Client: How does a binder cover exposed aromatic rings while accommodating the charged side chains beside them? That is the problem posed by this site on a Rap1a immunity protein domain-containing protein from Alphaproteobacteria.

The target: MMKRLFFFALLFLSLPKQDVFAFEDRRTVELMLVGCRFQAQRPAPVRDAEWSQSFECRDALRTIVADGRRQPKFLSSCVPDSVTEHEIARAVVQILERNPERFKERFDIRATTALHEAWPCP

The starting 68-residue minibinder: MSKKVREIVEGLIQLPDEVVEQLLKYLVIDKKFSKKTMKEILEELLRQSKKMSPEKTQTVKDFIKKMQ

Backbone model:
Amino acid sequence: MMKRLFFFALLFLSLPKQDVFAFEDRRTVELMLVGCRFQAQRPAPVRDAEWSQSFECRDALRTIVADGRRQPKFLSSCVPDSVTEHEIARAVVQILERNPERFKERFDIRATTALHEAWPCP
Amino acid sequence: MSKKVREIVEGLIQLPDEVVEQLLKYLVIDKKFSKKTMKEILEELLRQSKKMSPEKTQTVKDFIKKMQ
């Protein structure tokens, strides 16, 4: 009897939503790249004025990476645990900077596509 | 229809309209697929238009027109 109640609690916590769709952040590539360039540096003293922007990039990329395996297959990313947050930011910056004409687009969508290119799921 | 095309179509049907517009721009402009494959994706989306909003359906039609 107690195992069935525990099983209910676990099922309640484990229901996946197939909403791929944490694309609610409207910040542009142009805005986010300022902080992501600092986040990509290693080891680097970050200038005092850019600390908050570096944290914004780190936090945004943490969310996007965490959602990566749940994205549709053509967008999914599988970043290995051995890859550091600096390496993630560097890869995203390198990929996005190839297309400056697209810097007005949303960072969350473009970073998702960048992670898919860098670390596609098998 | 290939497995890859089916997965892309299924994903695009479920995504919000604004996201689909930007992703189609990515797929078309960056030439991630051949023109033939991209046409196959867009035509299959139209075939399944009952599963999509009118707005998303119009976005797909606009991209087909731009590819011509």
């Amino acid at each position: 009897m107690m195992k069935r109640l525990f099983f209910f609690a676990l099922l309640f916590l484990s229901l996946p939503k197939q909403d791929v769709f944490a694309f609610e952040d409207r910040r542009t590539v142009e805005l986010m790249l300022v902080g992501c360039r600092f986040q990509a540096q290693r080891p680097a003293p970050v200038r005092d004025a850019e600390w908050s922007q570096s944290f914004e990039c780190r936090d945004a990329l943490r969310t996007i990476v965490a959602d990566g395996r749940r994205q549709p297959k053509f967008l999914s990313s599988c970043v290995p645990d051995s890859v550091t947050e600096h390496e993630i930011a560097r890869a995203v910056v390198q990929i996005l900077e190839r297309n400056p004409e697209r810097f007005k687009e949303r960072f969350d969508i473009r970073a998702t596509t960048a992670l898919h290119e860098a670390w596609p799921c098998p | 229809m290939s497995k890859k095309v089916r997965e892309i179509v299924e994903g695009l049907i479920q995504l919000p309209d604004e996201v689909v517009e930007q992703l189609l721009k990515y797929l078309v402009i960056d030439k991630k697929f051949s023109k033939k494959t991209m046409k196959e994706i867009l035509e299959e989306l139209l075939r399944q238009s009952k599963k999509m909003s009118p707005e998303k359906t119009q976005t797909v039609k606009d991209f087909i027109k731009k590819m011509q």

Consultant: All structures and binding effects here are computed predictions, not experimental measurements. Each mutant is compared with the reference, the best design so far, and replacements are always in the binder.

Client: How would you classify G11W with E55K: enhancing, neutral or detrimental?

Consultant: Enhancing, by prediction, so this becomes the reference. In helix 1, G11 only grazes target P72 and F74; tryptophan covers both, plus F23 and L75, and the binder shifts. Added nonpolar burial may explain the gain, since position 55 makes no lasting contact, but neither replacement is isolated.

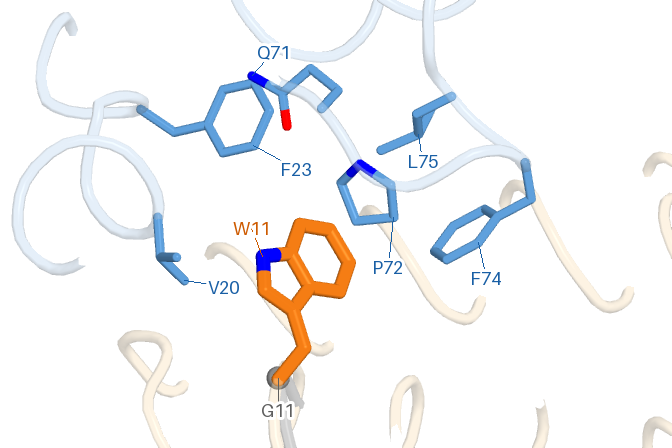
G11W beside target F23, P72, F74 and L75, with the old side chain overlaid in gray, the new in orange and target residues in blue. These views use one predicted model apiece and draw its polar contacts as dashes; the discussion ignores those that don't recur across predictions.

Client: Is binding lower or higher after L15M and L27S?

Consultant: Predicted binding is lower, so the reference stays. The binder's loop residue L15 rests on target V20 and F21, whereas methionine merely brushes F23. In helix 2, serine gives up L27's contact with target F74.

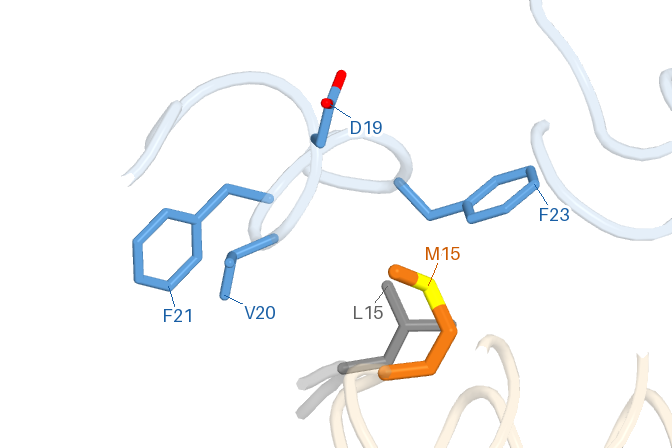
L15M near target V20, F21 and F23.

Client: How would you categorise Q14I, E18Q, Y26S and F33H together?

Consultant: Affinity-reducing in the model, so none is kept. Binder I14 reaches target Q18, and S26 hydrogen-bonds to target R102. However, binder position 18 loses salt bridges to target R26 and R106, position 26 leaves target L75, and position 33 leaves target F74. Those losses apparently outweigh the gains.

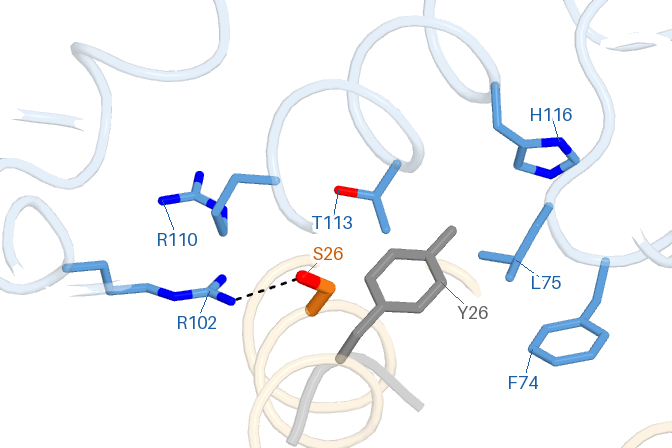
Y26S among target L75, R102 and T113.

Client: Is the I8A, L27D mutant likely to gain or lose affinity?

Consultant: It is expected to lose a great deal and is dropped. Both original side chains touch target F74. The mutant cannot be placed reliably, but shrinking one and charging the other plausibly spoils the ring's greasy surroundings.

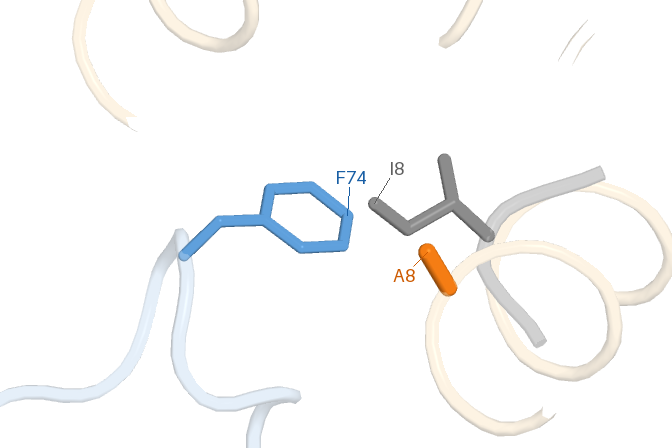
I8A beside target F74.

Client: Which way does binding move with K4E, W11G, Q14E and Q22E?

Consultant: Sharply upward in the prediction, and all four carry forward. The binder shifts, bringing its L12 onto target F74 and its L15 onto P72 and F74, perhaps using room the tryptophan vacates. Binder E4 and E14 make little or no contact. E22 keeps target I109 but loses a hydrogen bond to R106's backbone and sits near the like-charged E105, so not every replacement necessarily helps.

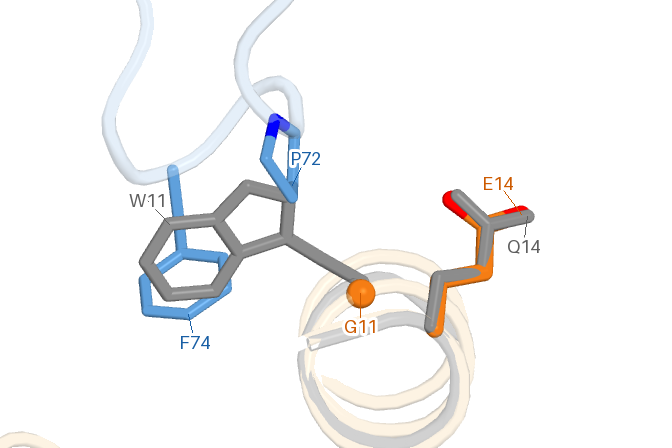
W11G and Q14E with target P72 and F74, the old binder overlaid on the new pose.

Client: Are E21Y and K31R enhancing, neutral or detrimental?

Consultant: The computed effect is enhancing, and both join the reference. In helix 2, position 21 has no stable contact either way, while R31 skims target F74 as well as H116. Binder P16 gains target D19 and F23, but the replacements' own contacts hardly explain the improvement.

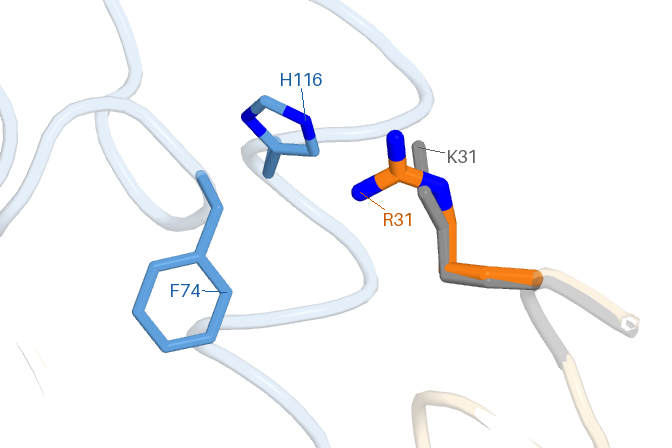
K31R near target F74 and H116.

Client: Is binding lower or higher with L23I and K25V?

Consultant: Much lower, as modelled, so neither stays. Binder position 23 trades target I109 for F74 while keeping L75. Uncharged valine cannot reproduce K25's salt bridge to target E105, a possible source of the loss.

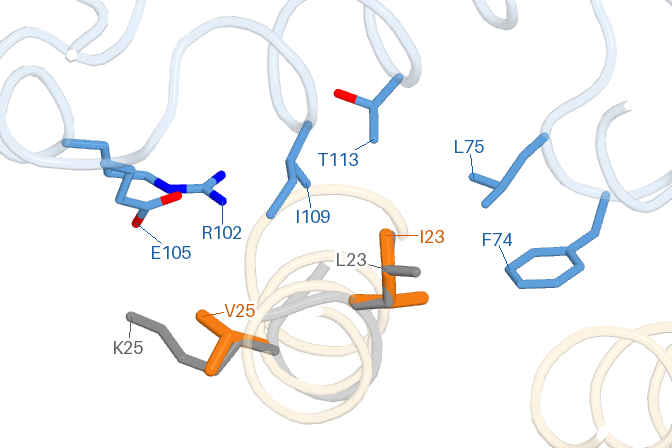
L23I and K25V with target F74, L75, E105 and I109.

Client: What category fits L12F with K25T?

Consultant: Strongly affinity-reducing by prediction; the reference holds. Phenylalanine touches target F74 as leucine does, while threonine, like valine before it, loses the salt bridge to target E105. That shared loss suggests the charge pair matters, though the larger ring could also contribute.

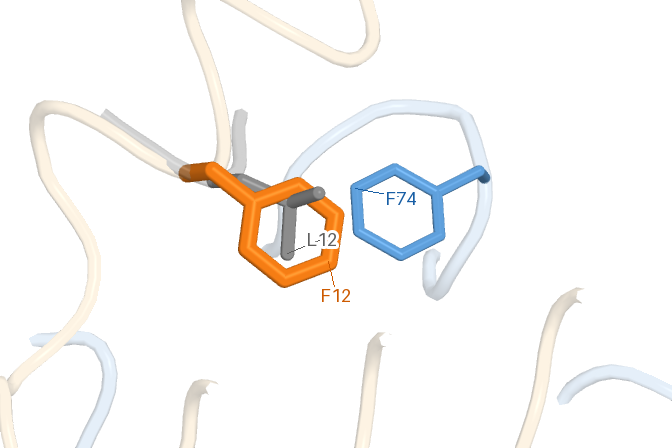
L12F beside target F74.

Client: Should L15I with Y26L gain or lose affinity?

Consultant: It is predicted to lose substantially, so neither replacement carries forward. In the reference, binder L15 rests on target P72 and F74, and binder Y26 on target T113. Isoleucine branches closer to the backbone than leucine, and leucine is shorter than tyrosine, so either could spoil the fit, but the mutant's placement is too uncertain to tell.

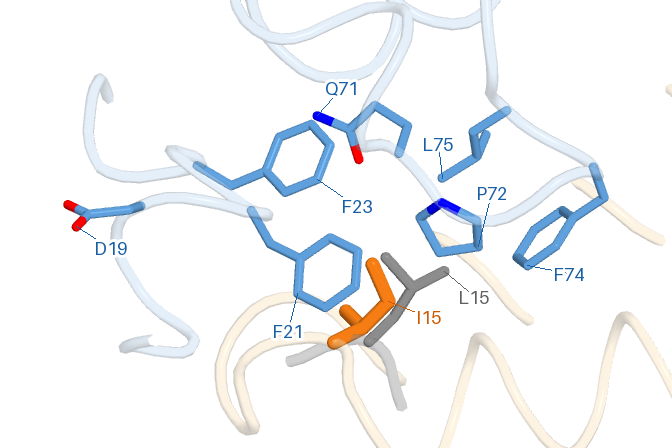
L15I among target F21, F23, P72 and F74.

Client: In which direction do E7D and L27A take binding?

Consultant: Steeply downward in the model, and both are set aside. The shorter side chains let go of target K73 and F74, respectively. Reach seems important here, as salt bridges regained by binder E18 do not compensate.

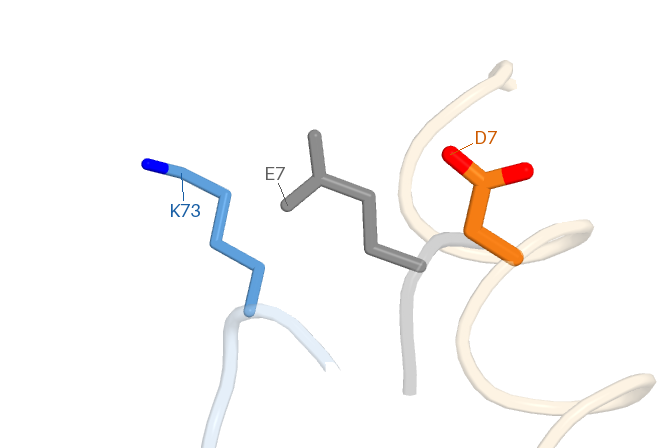
E7D beside target K73.

Client: How do you classify L15M with D30S?

Consultant: As strongly detrimental to predicted affinity, leaving the reference unchanged. Binder L15 lies against target P72 and F74, and binder D30 pairs with target R102. Serine lacks the charge for that pairing, but without a dependable mutant structure the cause remains uncertain.

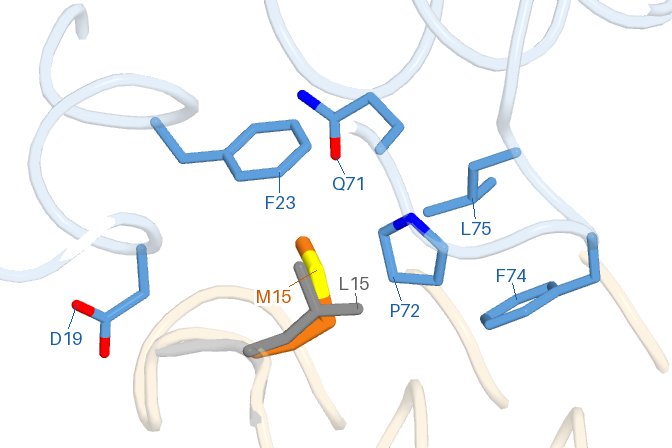
L15M near target F23, P72, F74 and L75, the mutant overlaid on the earlier design's pose.

Client: Does binding end up lower or higher after I29R and F33L?

Consultant: Higher, by prediction, so both are adopted. Binder I29 scarcely reaches target R102; arginine lies along it and forms a salt bridge with E105, which may outweigh the repulsion between arginines. Loop position 33 has no persistent contact before or after.

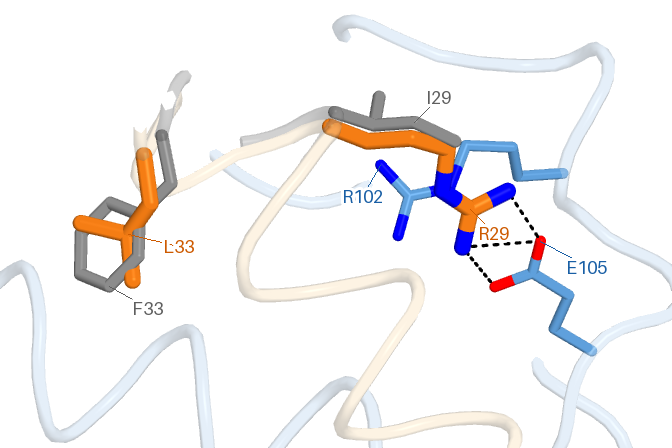
I29R and F33L with target R102 and E105.

Client: How would you categorise E22W with R31L?

Consultant: Strongly affinity-reducing, by computation, so neither is retained. Tryptophan lies against target E105 and I109 and removes a like-charge pairing, but leucine loses R31's hydrogen bond to the target backbone at F74. Binder L15 also leaves F74, so a looser hold there may be responsible.

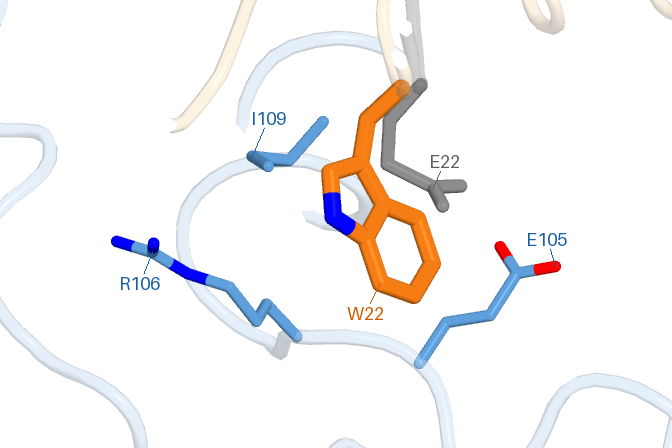
E22W among target E105, R106 and I109.

Client: Is G11W with R29Q likely to gain or lose affinity?

Consultant: It is expected to lose heavily; the reference stands. Tryptophan covers target P72, F74 and L75, but binder L12 and L15 both lose F74, and glutamine forfeits the salt bridge to target E105. Tryptophan accompanies a gain in the starting design, so its value may depend on its neighbours, or R29Q may drive this loss.

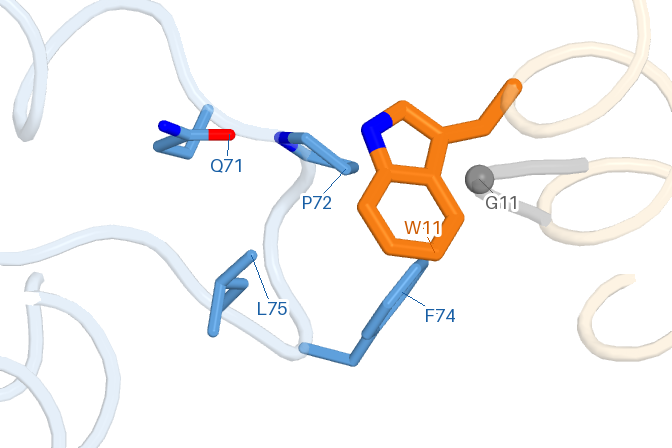
G11W beside target P72, F74 and L75.

Client: Which direction does binding take with L15Y and R29P?

Consultant: Far downward in the prediction, and the mutant is discarded. Binder L15 nestles among target F21, F23, P72 and F74, where tyrosine may be too large. Proline removes R29's charge and could disrupt helix 2. Both explanations are tentative because no reliable bound arrangement emerges.

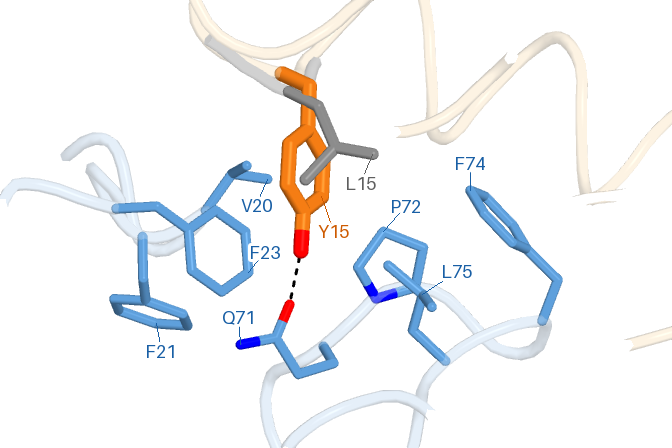
L15Y among target F21, F23, P72 and F74.

Client: Are L15E and V19K enhancing, neutral or detrimental?

Consultant: Highly detrimental, as modelled, so neither is kept. The binder sits differently: its E15 only grazes target K73 and F74, and lysine loses V19's contacts with target F23 and I109. Burying charges on this nonpolar patch is probably too costly.

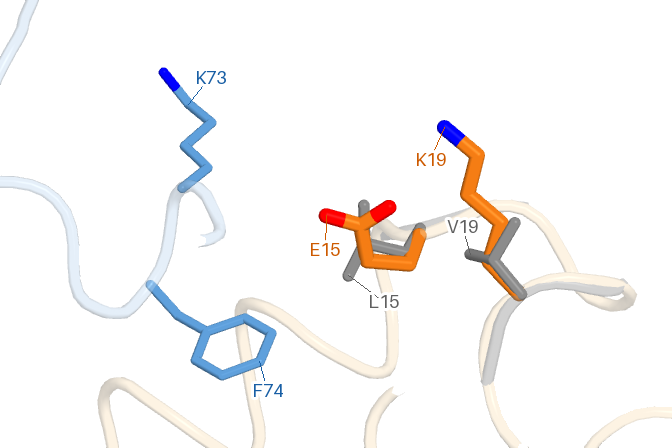
L15E and V19K with target K73 and F74, the old binder overlaid on the new pose.

Client: Which design comes out best overall?

Consultant: The reference established by I29R and F33L, predicted to bind far better than the start and with a confidently modelled interface. It carries K4E, Q14E, E21Y, Q22E, I29R, K31R, F33L and E55K, with G11 restored.

Its sequence: MSKEVREIVEGLIELPDEVVYELLKYLVRDRKLSKKTMKEILEELLRQSKKMSPKKTQTVKDFIKKMQ

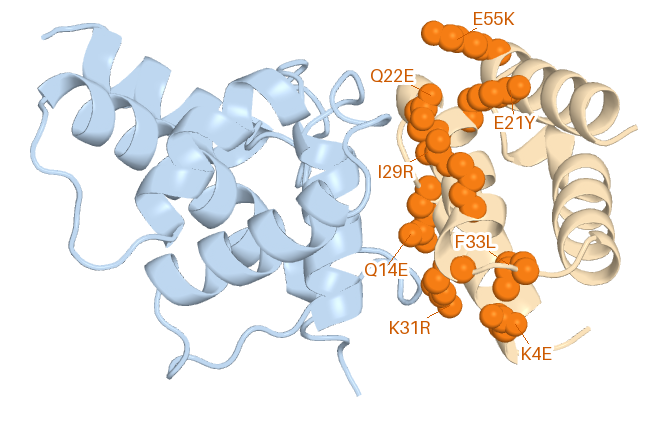
The whole final complex, target pale blue and binder pale orange, with side chains that differ from the start as orange spheres.

Client: What does this target want from a binder?

Consultant: The predictions favor aliphatic side chains around the target's aromatic patch: binder I8, L12, L15 and L27 on F74, P16 and V19 on F23, and L23 on neighbouring L75. Glycine at binder position 11 appears to leave them room. At the rim, they favor binder E7 against target K73, Y26 against T113, positive R29 toward E105, negative D30 toward R102, and R31 donating a hydrogen bond to F74's backbone.

They disfavor shortening or charging the nonpolar core, removing the charge pairs with target E105, and replacing binder L15, even conservatively. Because every mutant combines replacements, these preferences are inferences about which side chains work together.